# Tuning a minibinder against a FabZ family dehydratase

The target was a 3-hydroxyacyl-ACP dehydratase FabZ family protein from Paenibacillus. Its binding site combined an exposed strand edge with neighbouring helices and loops.

Target sequence: MHIVESPKLHILEKTPQEILKQAPPFLFIDRVLRFDGKELECVKHLAYNEPYFAGHFPGEPIVPGVLMIEMAAQASMLLSIALEGSEITEPRIGYLVRTQDFRFYNPGRPGDSLHILVQMKERVGHYHTTKAVLINGQTGAKLGKGELTFFLPEGLG

Starting minibinder, 81 residues: GDDDDVEVEVLEPPRESVTLLSDDGKTKIYKVKVEAKYKISGEEIDADIEFEFEVPADAVGIVLEEVQLAFELFDDNGGKI

Predicted complex (target, then binder):
């Protein structure tokens, strides 16, 4: 006498484009690779033809650090949605208001796959802080690490 | 449900600063900081984006370009993601 509810949104069954408010060319995250209920891992593949490599820098293409921060921010929003665990009827908007202790160690270059690992550190009212690490998926080298704080006006609070 | 549902007002426009943290003759490490003040859905928010990066010692132009990109990204979007 009971109705079995349909499966809810599973973060691994959707593309980042189906989940995030950003669209190409500002949508960087290509795929969610893993979510274990605590940590989310996703990937951004670095192609030779990405437009910022021509200017950053001529003869030595490397990913701008600020774009790696944006990649971490997009990964953090995917994490927030995955932790919600409910069906999402429309994308949510968060505002990146702080980064703390962000540091870049090794450059990202065309041909690399950047794996971005994020965990929720804390939630205080409408403010959510995540921890992010960016690594080279082929070599394991750390490219960057830091914390990001978001303001979520209509929140996951 | 779109971005237009949230009111954002710039109270203090983005300001950038760059600090040289170290220079060992081969590489330099810089700290970049961008500060601003916004009002988002009625709440006043002090925004503070900061990061460190290292460059070859002769790459001053690289530092200026990273600061400019951070300033433009933060200014144009108000921190929206």
């Amino acid at each position: 006498m009971h109705i079995v509810e349909s499966p809810k949104l599973h973060i691994l069954e959707k593309t980042p484009q189906e989940i995030l408010k950003q669209a190409p060319p500002f949508l960087f995250i290509d795929r969610v690779l893993r979510f274990d209920g605590k940590e989310l891992e996703c990937v951004k593949h670095l192609a030779y033809n990405e437009p910022y490599f021509a200017g950053h820098f001529p003869g030595e293409p490397i990913v701008p650090g600020v774009l790696m921060i944006e990649m971490a921010a997009q990964a953090s929003m995917l994490l927030s949605i995955a932790l919600e665990g409910s069906e999402i009827t429309e994308p949510r908007i968060g505002y990146l208001v702080r980064t703390q202790d962000f540091r870049f160690y090794n450059p990202g270059r065309p041909g690399d796959s950047l794996h971005i690992l994020v965990q929720m550190k804390e939630r205080v009212g409408h403010y959510h802080t995540t921890k992010a690490v960016l690594i080279n998926g082929q070599t394991g080298a750390k490219l960057g690490k830091g914390e990001l704080t978001f303001f979520l006006p209509e929140g996951l609070g | 449900g779109d971005d237009d549902d949230v009111e954002v007002e710039v109270l203090e426009p983005p300001r950038e600063s760059v600090t040289l943290l170290s220079d060992d003759g081969k590489t330099k490490i810089y700290k970049v900081k961008v500060e601003a003040k916004y009002k988002i859905s009625g709440e006043e928010i002090d925004a503070d984006i900061e990061f460190e990066f290292e460059v070859p010692a002769d790459a001053v132009g690289i530092v200026l370009e990273e600061v400019q990109l951070a300033f433009e990204l933060f200014d144009d979007n108000g921190g929206k993601i």

All structures and binding outcomes here came from computation, and none was measured. Each round mutated the baseline, meaning the best binder so far.

## Round 1: p.Glu43Phe/p.Ile45Tyr/p.Asp48Val/p.Gly79Met

On the binder's fourth strand, Glu43 hydrogen-bonded to target Tyr127, Ile45 touched target Val97 and Phe151, and Asp48 paired backbones with target Val97 and Thr99. Loop residue Gly79 paired with target Leu96. The set was expected to hurt. No reliable binding geometry emerged, leaving the cause open.

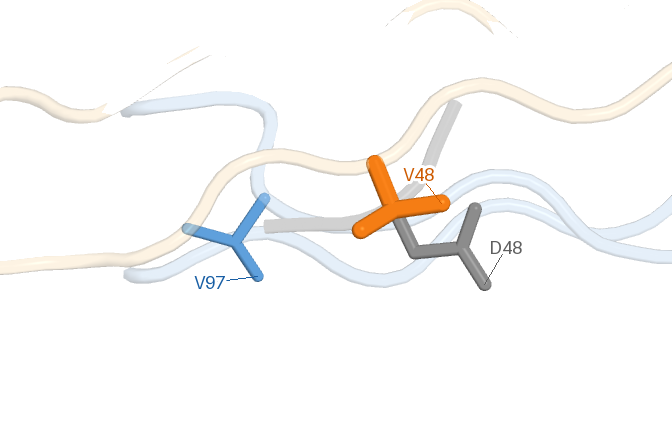
Binder p.Asp48Val beside target Val97, with the old side chain gray, the new one orange and the target blue. Throughout, dashed lines are the polar contacts of just the one model drawn; the text goes by what most predictions agree on, which may be fewer bonds.

## Round 2: p.Ala59Lys/p.Gly79Leu

In the binder's loops, Ala59 had no lasting contact and Gly79 offered only backbone pairing. These mutations were expected to help and entered the baseline. Lys59 formed a salt bridge with target Glu60, while Leu79 kept the pairing and packed against target Tyr95 and Leu96. Either charge pairing or added hydrophobic burial could explain the gain.

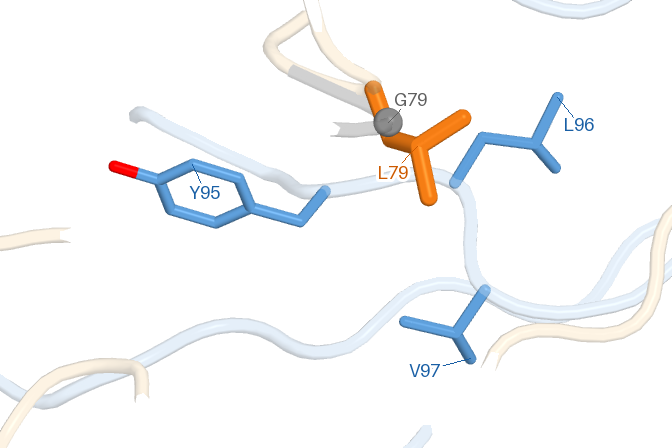
Binder p.Gly79Leu with target Tyr95, Leu96 and Val97.

## Round 3: p.Ala70Lys/p.Leu79Phe

Ala70, on the binder's helix, touched target Val66, and Leu79 lay against target Tyr95 and Leu96. Enlarging both was expected to hurt badly. The binder could not be placed with confidence, perhaps because lysine brought charge against a nonpolar surface.

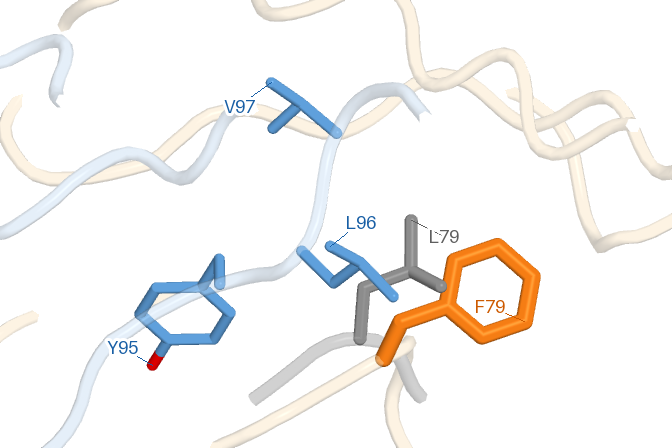
Binder p.Leu79Phe with target Tyr95, Leu96 and Val97.

## Round 4: p.Asp2Asn/p.Phe53Met/p.Gly61Trp

Binder loop residue Asp2 had no regular partner, strand residue Phe53 packed against target Phe104, and helical Gly61 grazed target Phe57. Expected to help, this trio became the baseline. Trp61 settled against target Phe57, but Met53 only brushed target Phe104, Asn2 stayed free, and binder Glu52 and Ala70 lost contacts. That mixed picture did not explain the gain.

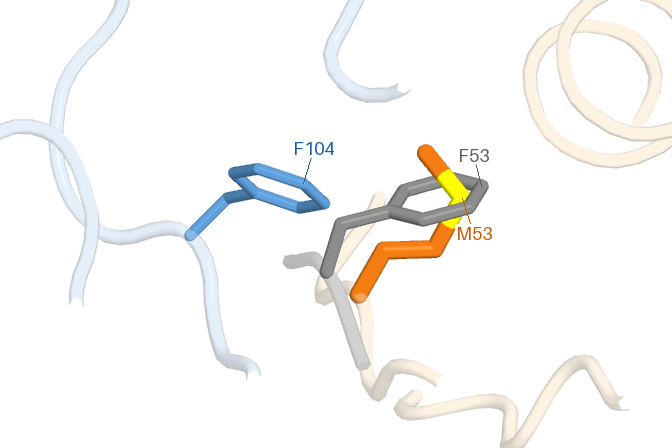
Binder p.Phe53Met beside target Phe104.

## Round 5: p.Glu43Arg/p.Glu66Leu/p.Leu73Ile/p.Leu79Met

On the binder's helix, Glu66 hydrogen-bonded to target His56 and the backbone of target Gly65 and Val66, while Leu73 touched target Phe26 and Val66. Glu43 bonded to target Tyr127, and Leu79 to target Leu96. The combination was expected to hurt severely, and gave no dependable complex. Leucine's inability to replace Glu66's side-chain hydrogen bonds may have contributed.

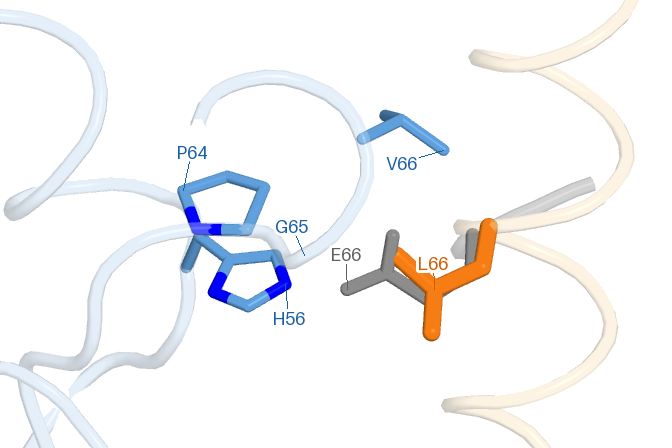
Binder p.Glu66Leu among target His56, Pro64, Gly65 and Val66.

## Round 6: p.Phe51Leu/p.Leu73Pro/p.Asn77Gly/p.Lys80Pro

Binder strand residue Phe51 nestled among target Val66, Ile69, Phe102 and Phe104. Helical Leu73 and Asn77 touched target Phe26, and loop residue Lys80 met target Tyr95. Together, the mutations were expected to hurt greatly. The binder's placement was uncertain; proline and glycine may have destabilized its helix.

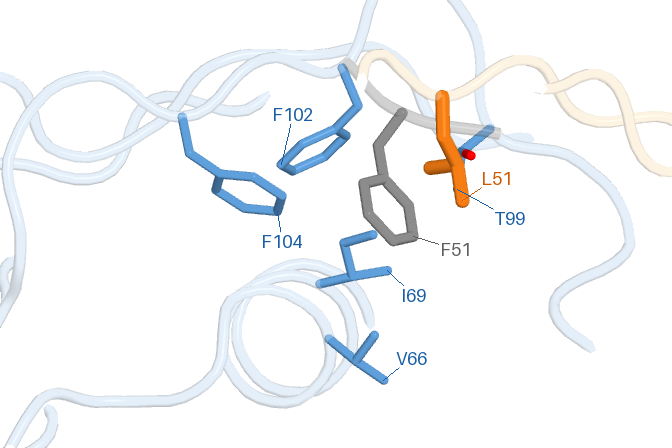
Binder p.Phe51Leu, overlaid on the earlier design's pose, with target Val66, Ile69, Phe102 and Phe104.

## Round 7: p.Glu43Tyr/p.Ile45Val/p.Phe51Ile

Along the binder's strand, Glu43 bonded to target Tyr127, Ile45 touched target Val97 and Phe151, and Phe51 occupied its hydrophobic pocket. Replacing them was expected to hurt. Tyr43 bonded to target His126 instead, Val45 kept the same partners, and Ile51 missed target Val66 and Phe102. An underfilled pocket was one plausible cause.

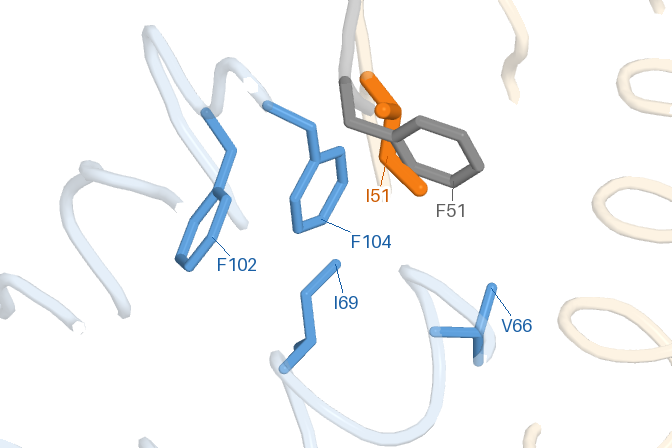
Binder p.Phe51Ile among target Val66, Ile69, Phe102 and Phe104.

## Round 8: p.Ser41Ala/p.Ala47Val/p.Asp48Glu/p.Glu54Pro

Binder loop residue Ser41 skimmed target Pro153. On the strand, Ala47 touched target Val97, Asp48 supplied backbone pairing, and Glu54 lacked a consistent partner. This set was expected to help and was carried forward. Ala41 packed against target Pro153 and Pro54 against target Phe104, while Val47 and Glu48 preserved existing contacts. Binder Glu52 and Met53 also engaged target Phe104, suggesting a better-seated strand.

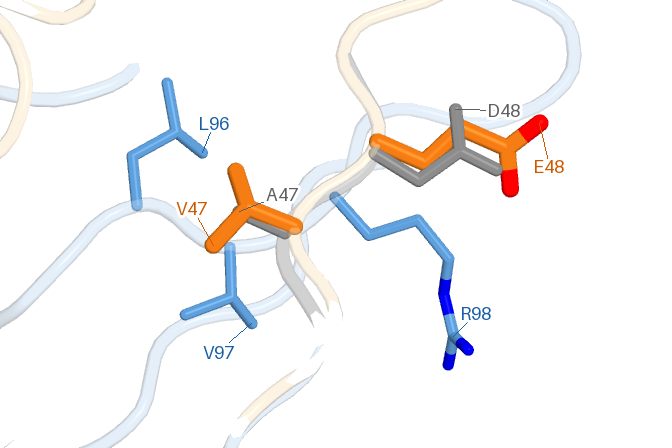
Binder p.Ala47Val/p.Asp48Glu alongside target Leu96, Val97 and Arg98.

## Round 9: p.Leu69Asp

Leu69, on the binder's helix, rested against target Pro64 and Val66. Aspartate was expected to make little difference, so the baseline stood. Asp69 still touched target Val66; the position may have been exposed enough to tolerate charge.

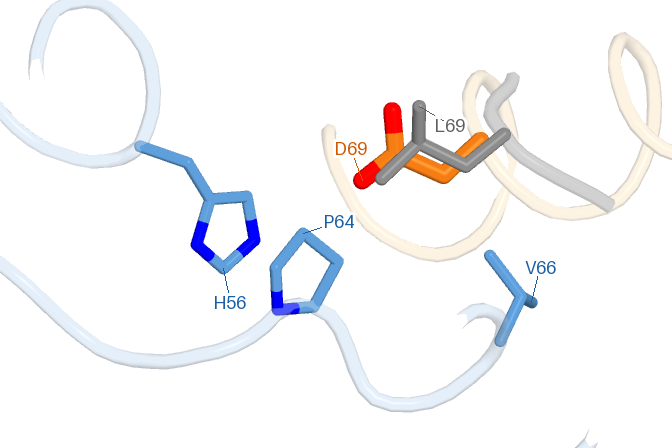
Binder p.Leu69Asp near target His56, Pro64 and Val66.

## Round 10: p.Asn2His/p.Glu43Asn/p.Glu52Ile/p.Glu65Asp

Binder strand residue Glu52 formed a salt bridge with target Arg103 and paired backbones with target Phe102 and Phe104. Glu43 bonded to target Tyr127, helical Glu65 touched target Phe57, and Asn2 was free. These changes were expected to hurt substantially. No convincing arrangement emerged, though removing Glu52's charge was a possible factor.

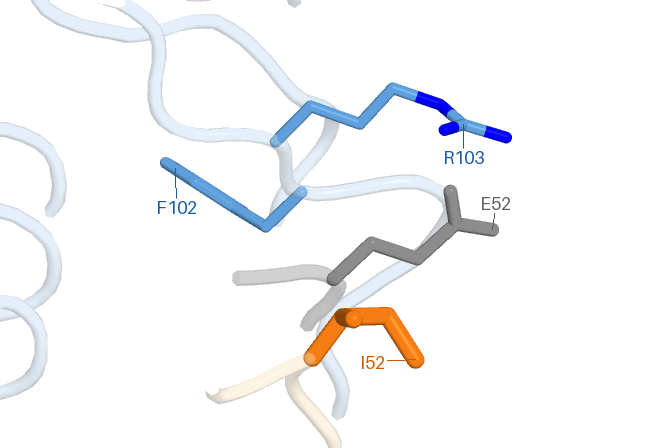
Binder p.Glu52Ile beside target Phe102 and Arg103.

## Round 11: p.Trp61Asn

Binder Trp61 lay against target Phe57. Asparagine was expected neither to help nor to hurt appreciably, and tryptophan stayed. Asn61 scarcely reached that ring, implying that aromatic packing from this position contributed little.

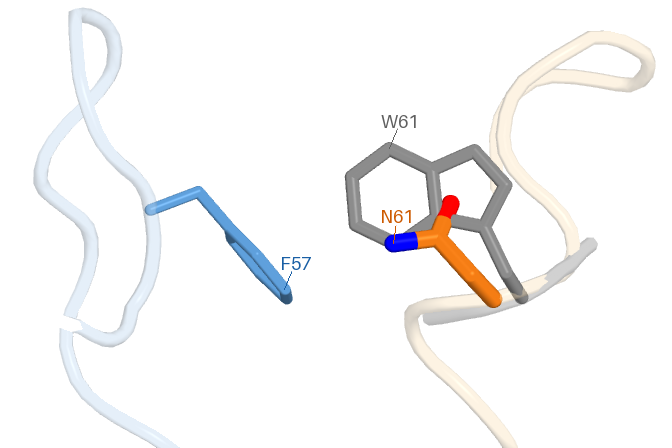
Binder p.Trp61Asn beside target Phe57.

## Round 12: p.Glu50Lys/p.Phe51Met/p.Met53Gly

On the binder's strand, Glu50's backbone bonded to target Thr99, Phe51 filled its pocket, and Met53 touched target Phe104. The trio was expected to hurt heavily. Lys50 kept the bond, but Met51 missed target Phe102, Gly53 hardly met target Phe104, and binder Pro54 lost its packing. Thinner hydrophobic coverage probably mattered.

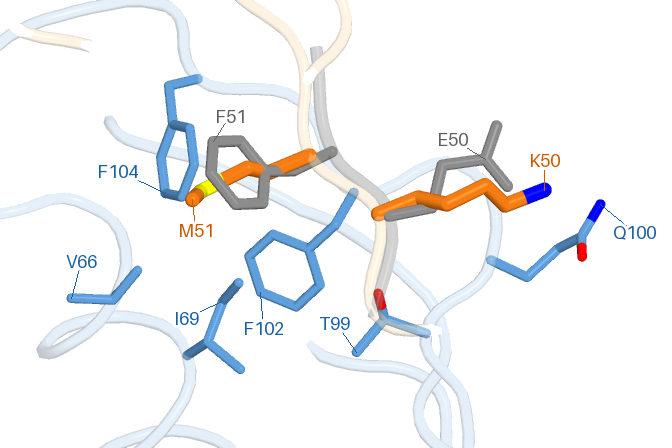
Binder p.Glu50Lys/p.Phe51Met with target Val66, Ile69, Thr99, Phe102 and Phe104.

## Round 13: p.Phe51Gln/p.Glu66Tyr

Binder Phe51 sat in its pocket, while Glu66 bonded to the backbone of target Gly65 and Val66. Changing both was expected to hurt badly, and left no trustworthy binding mode. A polar amide in the pocket, the missing carboxylate, or both could have been responsible.

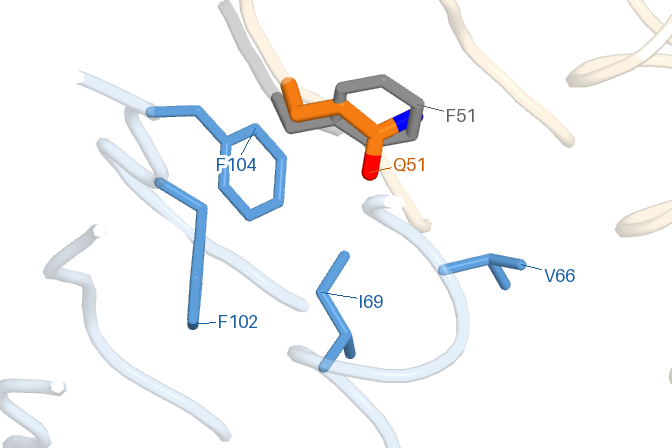
Binder p.Phe51Gln among target Val66, Ile69, Phe102 and Phe104.

## Round 14: p.Asp75Phe

Asp75, on the binder's helix, made no persistent target contact. Phenylalanine was expected to help greatly and joined the baseline. Phe75 found no steady partner either. Elsewhere, packing grew at target Tyr127 and Val66, while binder Glu52 lost its bond to target Phe104 and Glu65 eased off target Phe57. These shifts did not clearly explain the gain; an effect on the binder's own fold was possible.

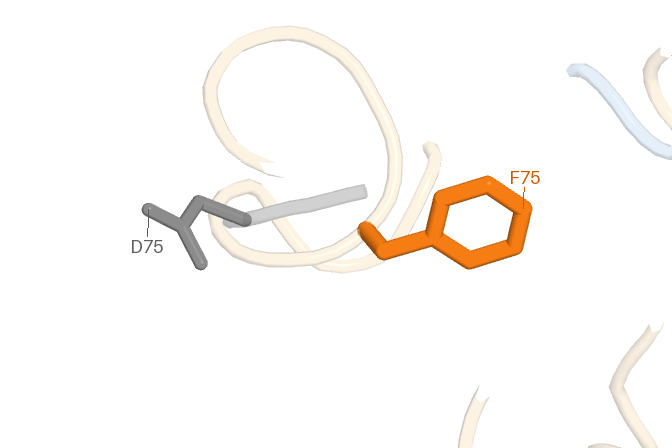
Binder p.Asp75Phe, with no target residue near enough to draw.

## Round 15: p.Asp5Ser/p.Ile40Tyr/p.Ile62Tyr/p.Leu69Trp

Binder loop residue Asp5 was free, and third-strand Ile40 touched target Tyr95 and Phe151. On the helix, Ile62 met target Phe57, and Leu69 met target Pro64, Val66 and Leu67. The set was expected to hurt. Tyr40, Tyr62 and Trp69 additionally reached target Pro153, Glu60 and Tyr52, respectively, but binder Val6, Val8 and Ala41 lost their packing. The bulky rings may have displaced those residues.

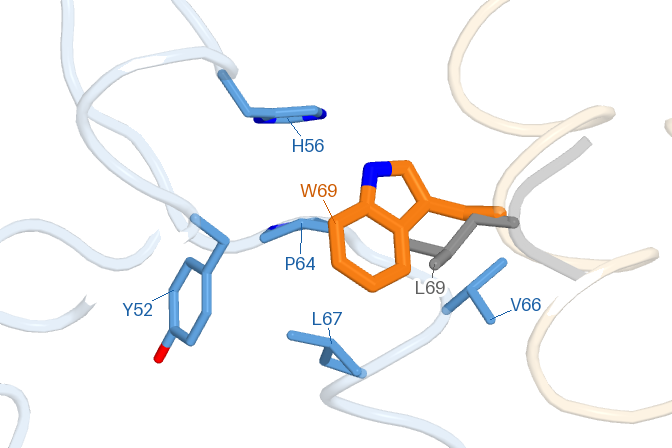
Binder p.Leu69Trp with target Tyr52, Pro64, Val66 and Leu67.

## Round 16: p.Gly1Tyr/p.Asp5Lys/p.Phe51Ile/p.Trp61Leu

Binder Gly1 and Asp5 had no stable partners, Phe51 held its pocket, and Trp61 touched target Phe57. These mutations were expected to hurt severely. Tyr1, Lys5 and Leu61 made no lasting contacts, Ile51 again missed target Val66 and Phe102, and binder Glu66 lost its bonds to the target backbone. Losses at binder positions 51 and 66 seemed the likeliest causes.

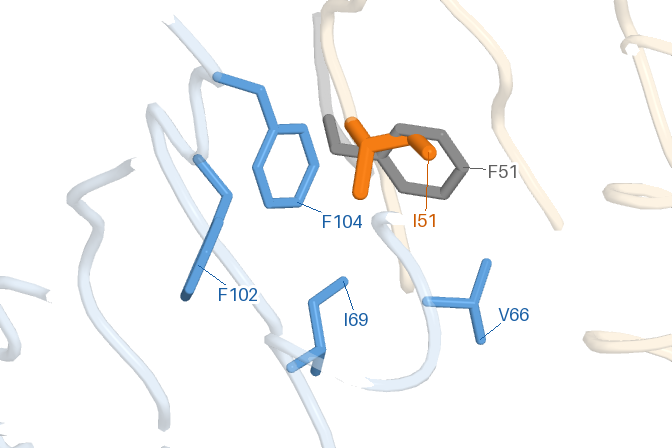
Binder p.Phe51Ile with target Val66, Ile69, Phe102 and Phe104.

## Round 17: p.Met53Pro/p.Glu65Ala

Binder Met53 packed against target Phe104, while Glu65 grazed target His56 and Phe57. The pair was expected to hurt greatly. Pro53 only skimmed target Phe104, Ala65 had no steady partner, and binder Trp61 and Leu69 lost contacts. Proline may have distorted the strand here.

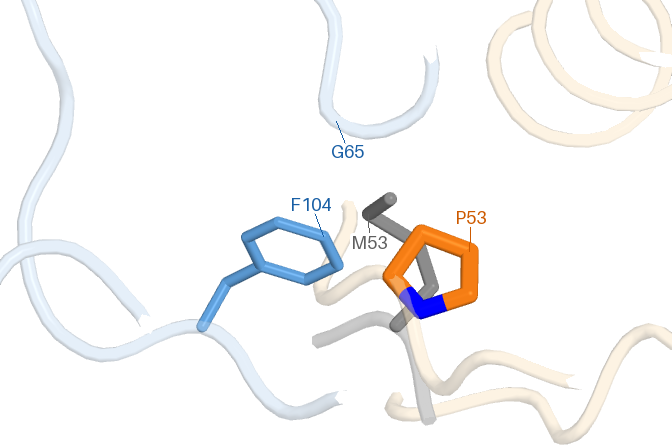
Binder p.Met53Pro near target Gly65 and Phe104.

## What this target wants

The best design came from round 14 and also carried the mutations of rounds 2, 4 and 8. It was predicted to bind far better than the start, with a confidently modelled interface.

Final sequence: GNDDDVEVEVLEPPRESVTLLSDDGKTKIYKVKVEAKYKIAGEEIDVEIEFEMPVPADKVWIVLEEVQLAFELFFDNGLKI

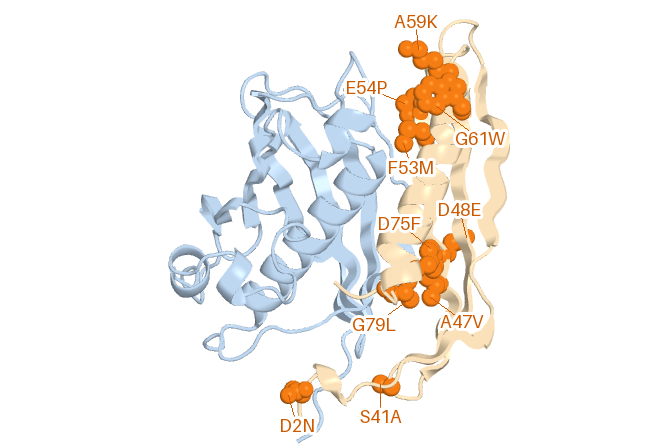
The final complex, with the target pale blue, the binder pale orange and side chains changed from the start as orange spheres.

The predictions favored backbone pairing from binder positions 48, 52, 79 and 81 along the target's Gly94 to Phe102 stretch. Hydrophobic side chains accompanied it: binder Ile40, Ile45, Val47 and Leu79 covered the surface formed by target Tyr95, Val97 and Phe151, while binder Ile49, Phe74 and Ile81 surrounded target Leu96.

They also favored phenylalanine at binder position 51 to fill the pocket, glutamate at 66 to accept hydrogen bonds from the target backbone, and nonpolar packing from 53 and 54 against target Phe104. Binder Glu43, Glu52 and Lys59 supplied polar partners for target Tyr127, Arg103 and Glu60, respectively. These preferences were inferred from combined mutations; only Phe75's benefit was isolated. Binder positions 61 and 69 each tolerated a smaller polar residue.

The predictions disfavored combinations that replaced binder Phe51 or Glu66, put glycine or proline at position 53 or late in the helix, or crowded several large rings into existing contacts.